User: The target is an acyl-CoA thioesterase.

Target sequence: MKKARATFRVRYGETDRMGGVYYANYVAWFEMGRSALMREAGCPYSQLEKDGCILPVVEAYCKYRYPARYDDHLVMETWLTRLSKRDLTFSYRILRDGRVLAEGYTRHIPVDPEGRRICVPSHLFPLLEPYLDISGV

Starting binder: DELEEIRRLVGEESAGLRGASSEELAEIEKKYGIEMDVDEGRVRVKAGTKNPELTNAVFRLAFLRAEAERRRRRRRRRR

The predicted pose of the binder on its target:
């Protein structure tokens, strides 16, 4: 199972006066992570939307363990924990020096431009399956 | 307008809960199934919306409320 990786440095504007990261920024970082995964897989969101498939978030979760700090070097790990005709779920882990600062998931449904539910396009399955965590030994 | 309220609460007021009544916030939290566990550091949102901006705003609101509650609990603890 593959994980998409993105690295970034925490910016001053993402921190409070005491140098801690506002936890709400993890939502934006999750979005960055799933966008990177889709690009790496060969199905970037921009192309998917041109093809008439929009993947809005319908459920989101974050467990935050420790704050990130200004100028930290962070790794975003992103993978899939569900991939089906009806929905998909990205999972996320944010790390500093190999330690998990936060983790979470977002669940998405496919819709057309009018907002009607559709199936996940079948051509996505072989592209995304390498990222699917099927652990459950 | 619900979208405008959420945008005002979150995007322009990054420090927390300015500009909304407790009742408005409670109704939004109930509508979107916002669940918080401050001691365990967990936030969940069940937004049934197709609008990514609205979903992101609701998720950011949930984090801001969880962080505010965590700060209130620290101030009330005896040390």
């Amino acid at each position: 199972m593959k994980k998409a990786r993105a690295t970034f440095r925490v910016r001053y504007g993402e921190t409070d006066r005491m140098g801690g990261v506002y936890y709400a920024n993890y939502v934006a970082w999750f979005e960055m992570g799933r966008s990177a995964l889709m690009r790496e897989a060969g199905c970037p969101y921009s192309q998917l939307e041109k093809d008439g498939c929009i993947l809005p978030v319908v459920e989101a979760y974050c467990k935050y363990r420790y704050p990130a700090r200004y100028d930290d070097h962070l790794v975003m790990e992103t993978w899939l924990t569900r991939l089906s005709k009806r929905d998909l779920t990205f999972s996320y882990r944010i790390l500093r020096d190999g330690r998990v600062l936060a983790e979470g998931y977002t669940r998405h449904i496919p819709v057309d431009p009018e907002g009607r539910r559709i199936c996940v396009p079948s051509h996505l399955f072989p592209l995304l399956e390498p990222y699917l965590d099927i652990s459950g030994v | 307008d619900e979208l405008e309220e959420i945008r005002r609460l979150v995007g322009e007021e990054s420090a927390g809960l300015r500009g909304a009544s407790s009742e408005e916030l409670a109704e939004i939290e109930k509508k979107y199934g916002i669940e918080m566990d401050v001691d365990e550091g967990r936030v969940r949102v069940k937004a049934g919306t197709k609008n990514p901006e609205l979903t992101n705003a609701v998720f950011r609101l949930a984090f801001l409320r969880a962080e505010a509650e965590r700060r209130r609990r620290r101030r009330r603890r005896r040390r």

All structures and binding outcomes here are computed, not measured.

Binder V43, in strand 2, forms backbone hydrogen bonds with target C62, while F59, in helix 3, touches target V27 and A60. Do V43P and F59I together weaken predicted binding?

Advisor: Yes, and no reliable pose emerges. Proline lacks the backbone NH used in strand pairing, but either mutation could be responsible.

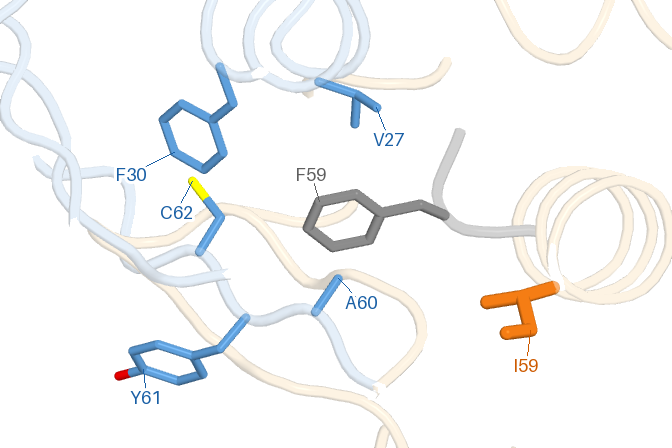
F59I overlaid on the earlier pose near V27 and A60, with the old side chain gray, the new orange and target residues blue. In every panel, a dashed line is a polar contact in that particular model; a bond that most other predictions lack is treated as absent in the text.

User: Binder loop residue E40 hydrogen-bonds through its backbone to target K63, and strand residue R42 touches target Y61 and K63. Which way does predicted affinity move with E40Y and R42I?

Advisor: It stays about level. Y40 keeps the backbone bond and I42 touches the same residues, suggesting neither charge is essential.

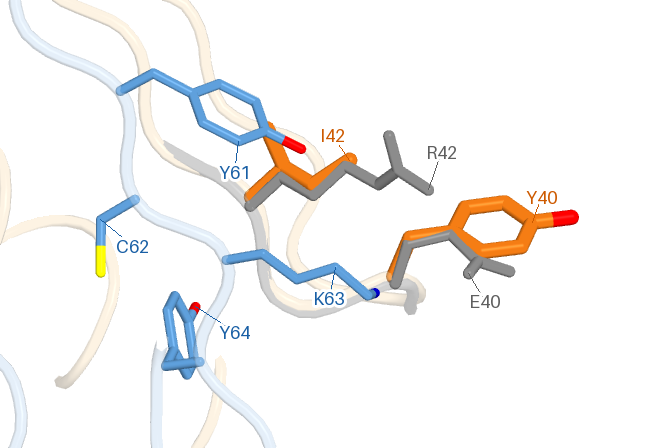
E40Y and R42I beside target Y61 and K63.

User: Binder V45 pairs its strand backbone with target A60. Would V45E make predicted binding better or worse?

Advisor: Worse, with no dependable pose. Glutamate suits strands less than valine and may bring charge close to target E59.

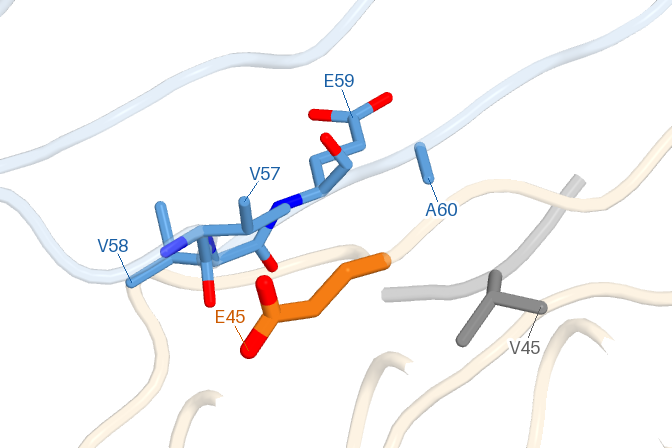
V45E overlaid on the earlier pose near target E59 and A60.

User: In helix 3, binder E67 rests against target Y23. Does E67Q reduce predicted binding?

Advisor: No, it improves, making this mutant the current lead. Q67 hydrogen-bonds to the backbone of target V21 and Y23 and touches Y22 and Y23. Its amide can donate hydrogen bonds, unlike charged glutamate, which probably explains the gain.

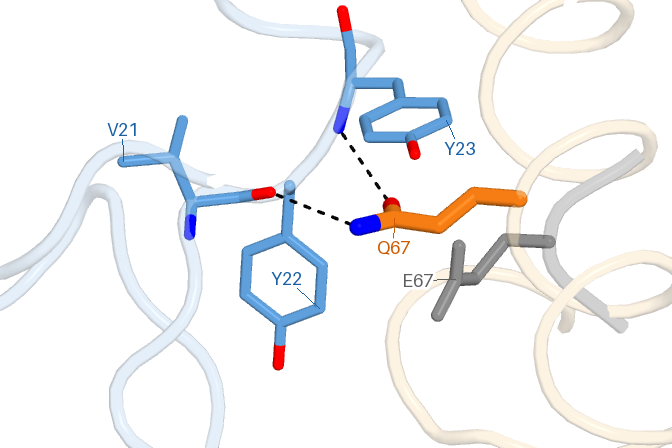
E67Q with target V21, Y22 and Y23.

User: Binder V43 pairs with target C62, and R70, in helix 3, hydrogen-bonds to target Y23. Where do V43A and R70I take predicted affinity?

Advisor: Downward, and the pose is uncertain. Alanine may weaken the strand, and isoleucine cannot make arginine's hydrogen bond. Their effects cannot be separated.

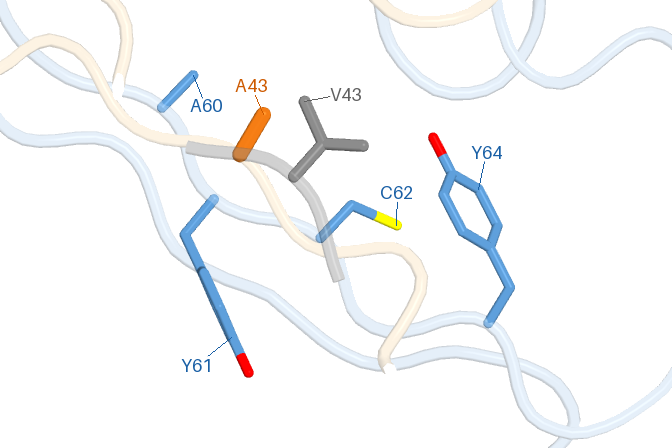
V43A overlaid on the earlier pose near target C62.

User: In the binder's strand, G41 pairs with target Y64, while R44 salt-bridges to target E59 and hydrogen-bonds to Y105. Would G41Y with R44A help or hurt in the model?

Advisor: They hurt greatly, leaving no trustworthy pose. Tyrosine may crowd the strand, alanine forfeits the salt bridge, and either could matter.

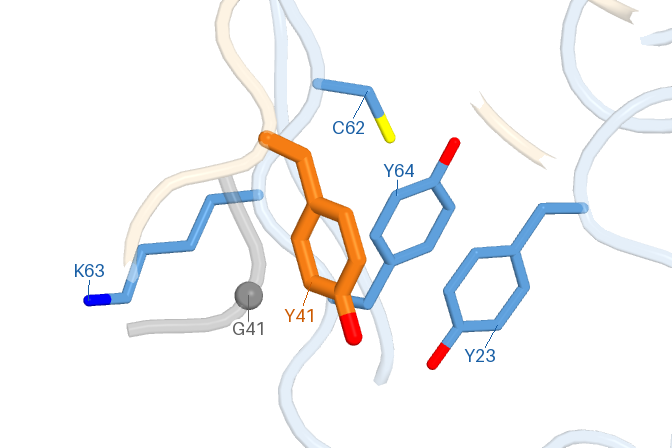
G41Y overlaid on the earlier pose near target K63 and Y64.

User: Binder S14, in helix 1, grazes target Y22. F63, in helix 3, touches target Y23, A24, V27 and C62. Do S14R and F63L impair predicted binding?

Advisor: No, it improves greatly, and this becomes the current lead. R14 lies against target Y22 and hydrogen-bonds to G13's backbone. L63 trades V27 for Y64, while binder F59 gains target F30 and T55 bonds to V57's backbone. Longer reach and a better helix fit may both contribute.

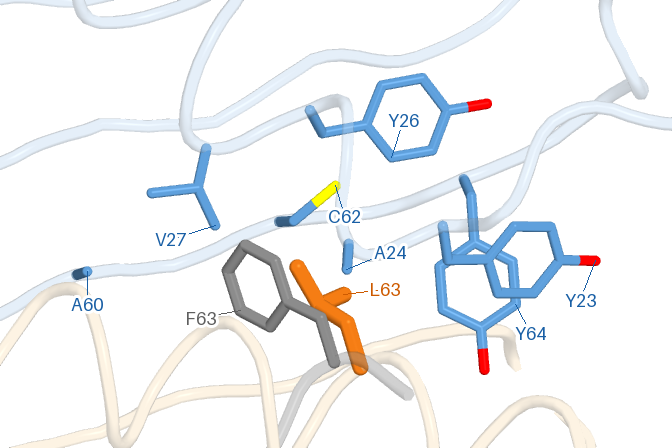
F63L among target Y23, A24, C62 and Y64.

User: Binder V45 still pairs with target A60. Which way does V45E move predicted affinity in this lead?

Advisor: Sharply downward, again without a reliable pose. The gains elsewhere apparently cannot offset a glutamate here.

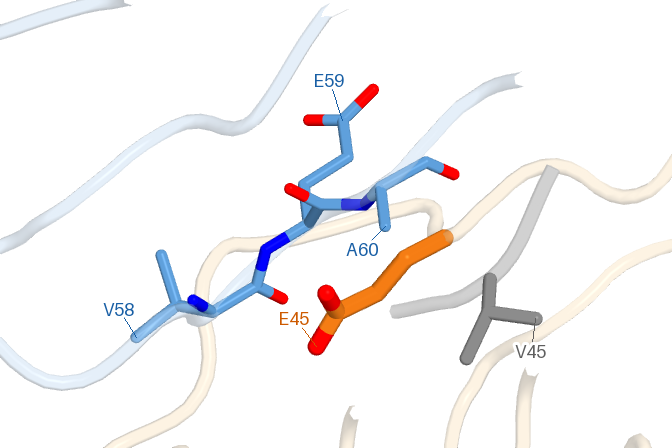
V45E overlaid on the earlier pose near target V58, E59 and A60.

User: Binder K46, in the loop after the strand, touches target E59. Would K46P be predicted to bind better or worse?

Advisor: Worse. P46 only brushes target V58 and E59. Binder R44 packs less against E59, and R70 loses its bond to target Y23. Losing a flexible, positive side chain beside E59 plausibly costs binding.

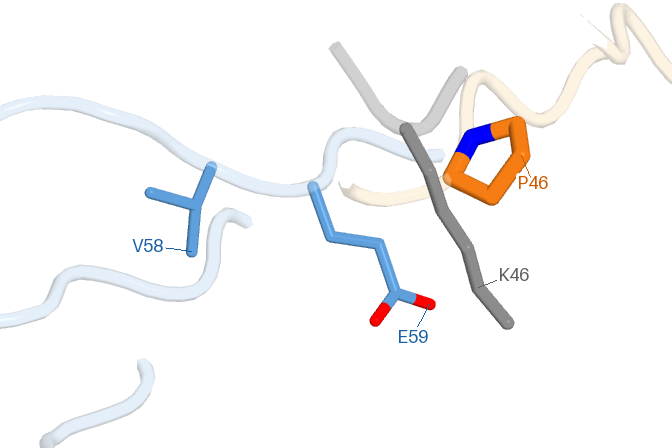
K46P beside target V58 and E59.

User: Binder F59 now touches target V27, F30, A60, Y61 and C62. Does F59I alone weaken predicted binding?

Advisor: Yes. I59 keeps only V27 and A60, suggesting that this hydrophobic patch needs the ring's reach.

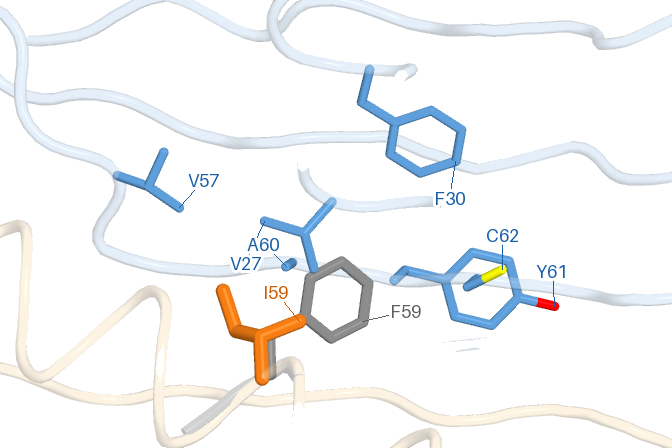
F59I among target V27, F30, A60, Y61 and C62.

User: Binder L63 sits against target Y23, A24, C62 and Y64. Where does L63P send predicted affinity?

Advisor: Far downward, with no credible pose. Proline probably disrupts helix 3 as well as removing leucine's packing.

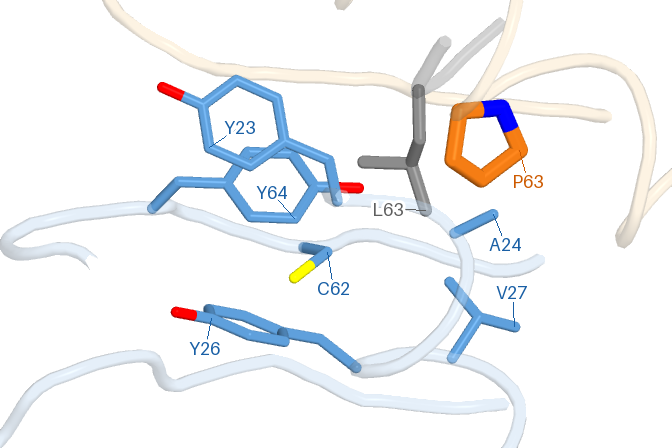
L63P overlaid on the earlier pose near target Y23, A24, C62 and Y64.

User: Binder T55, in helix 3, touches target V57 and hydrogen-bonds to its backbone. Would T55F make modelled binding better or worse?

Advisor: Better, so it joins the current lead. F55 spreads across target V57, V58, E59 and A60. That broader cover seems to outweigh the lost hydrogen bond and some packing lost elsewhere.

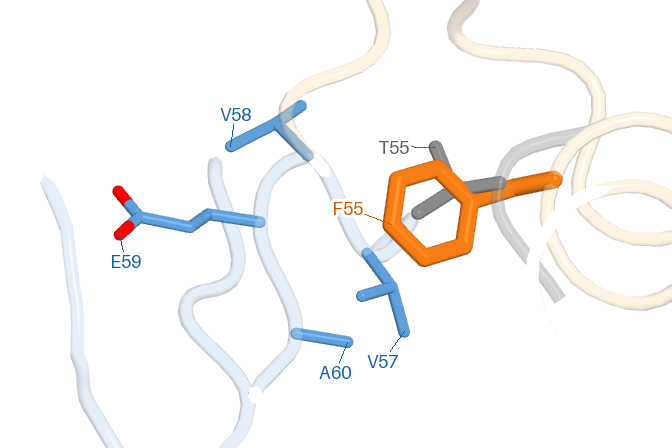
F55, from T55F, along target V57 to A60.

User: Binder R44 salt-bridges to target E59 and touches Y61. Does R44P lower predicted affinity?

Advisor: Yes, greatly, and the pose becomes unreliable. Proline removes the charge and probably distorts the pairing strand.

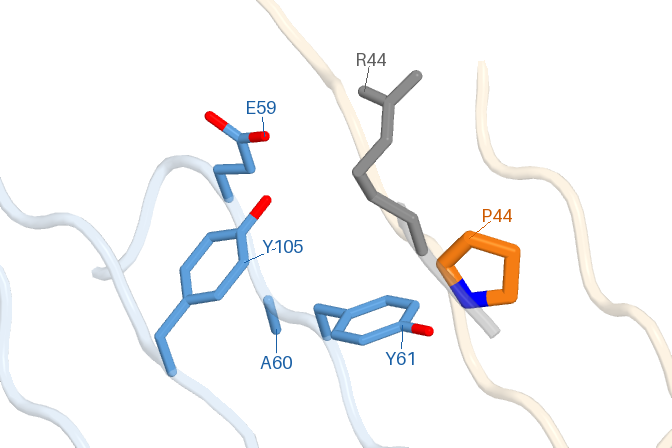
R44P overlaid on the earlier pose near target E59 and Y61.

User: Binder G41 pairs with target Y64. R42 hydrogen-bonds to target Y61 and lies against the similarly charged K63. How does predicted affinity shift with G41A and R42E?

Advisor: Hardly at all, so the current lead stands. A41 keeps the pairing and adds packing against Y64, while E42 keeps the Y61 bond and salt-bridges to K63. These contacts don't explain the lack of gain.

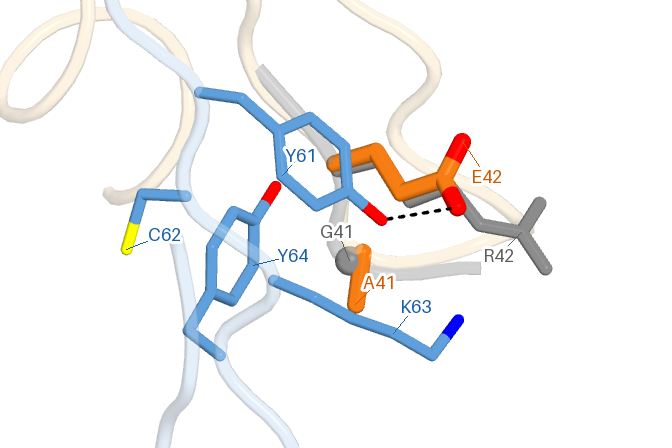
G41A and R42E beside target Y61, K63 and Y64.

User: Binder R71, in helix 3, salt-bridges to target D16. Would R71M improve or worsen predicted binding?

Advisor: Neither, and it is not carried forward. M71 makes no lasting target contact, so the bridge probably contributes little.

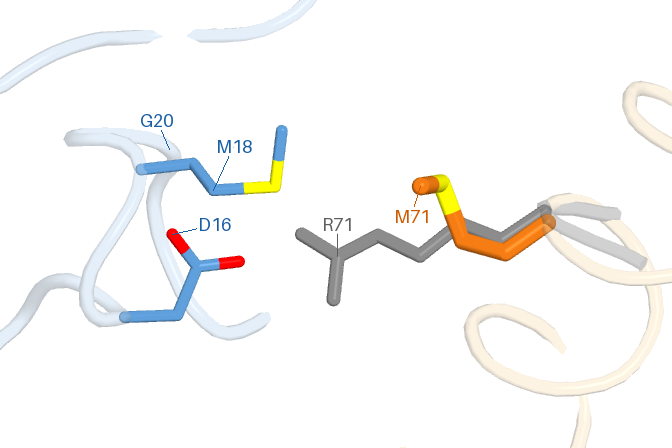
R71M near target D16 and M18.

User: Binder E40 bonds through its backbone to target K63, and A66, in helix 3, just brushes target Y64. Do E40R and A66L weaken predicted binding?

Advisor: No, they strengthen it, and both are kept. R40 only skims target K63 and Y64, whereas L66 nestles against Y23 and Y64. Binder L63 and R70 also gain packing on these tyrosines, though F59 and L63 lose target C62. Leucine looks the likelier contributor, but neither mutation is tested alone.

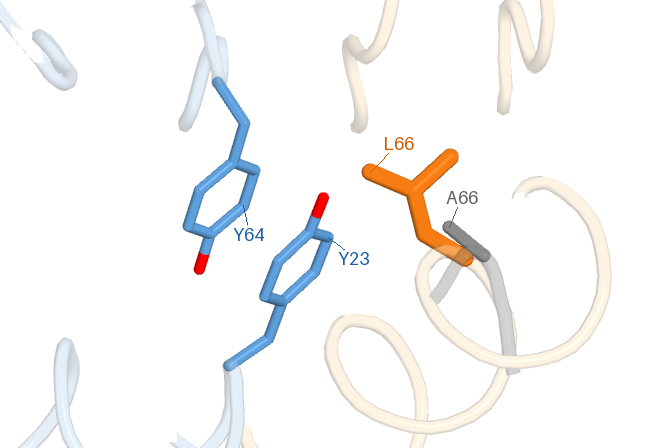
A66L beside target Y23 and Y64.

User: Which design is best overall, and what does this target want?

Advisor: The best carries S14R, E40R, T55F, F63L, A66L and E67Q. It has a confidently modelled interface and is predicted to bind far better than the start.

Final binder: DELEEIRRLVGEERAGLRGASSEELAEIEKKYGIEMDVDRGRVRVKAGTKNPELFNAVFRLALLRLQAERRRRRRRRRR

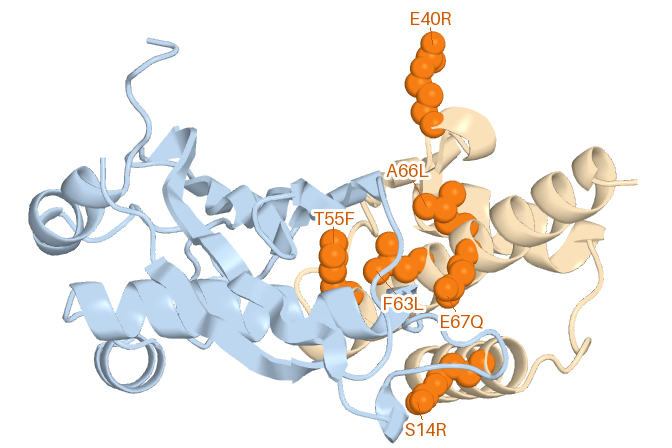
The final complex, with the target pale blue, the binder pale orange and changed side chains as orange spheres.

The predictions favor a binder strand whose positions 41, 43 and 45 pair with target Y64, C62 and A60, with positive R44 and K46 beside target E59. Valine suits 45, and probably 43, although 43 is only changed alongside other mutations.

On helix 3, they favor aromatic rings at 55 and 59, covering target V57 to A60, V27 and F30, and a glutamine amide at 67 for the backbone of target V21 and Y23. Leucines at 63 and 66, against target Y23 and Y64, and arginine at 14, against target Y22, also appear helpful, though only as parts of paired mutations. Binder positions 40, 42 and 71 seem tolerant.

They disfavor proline at 44, 46 or 63, glutamate at 45, and isoleucine in place of the ring at 59.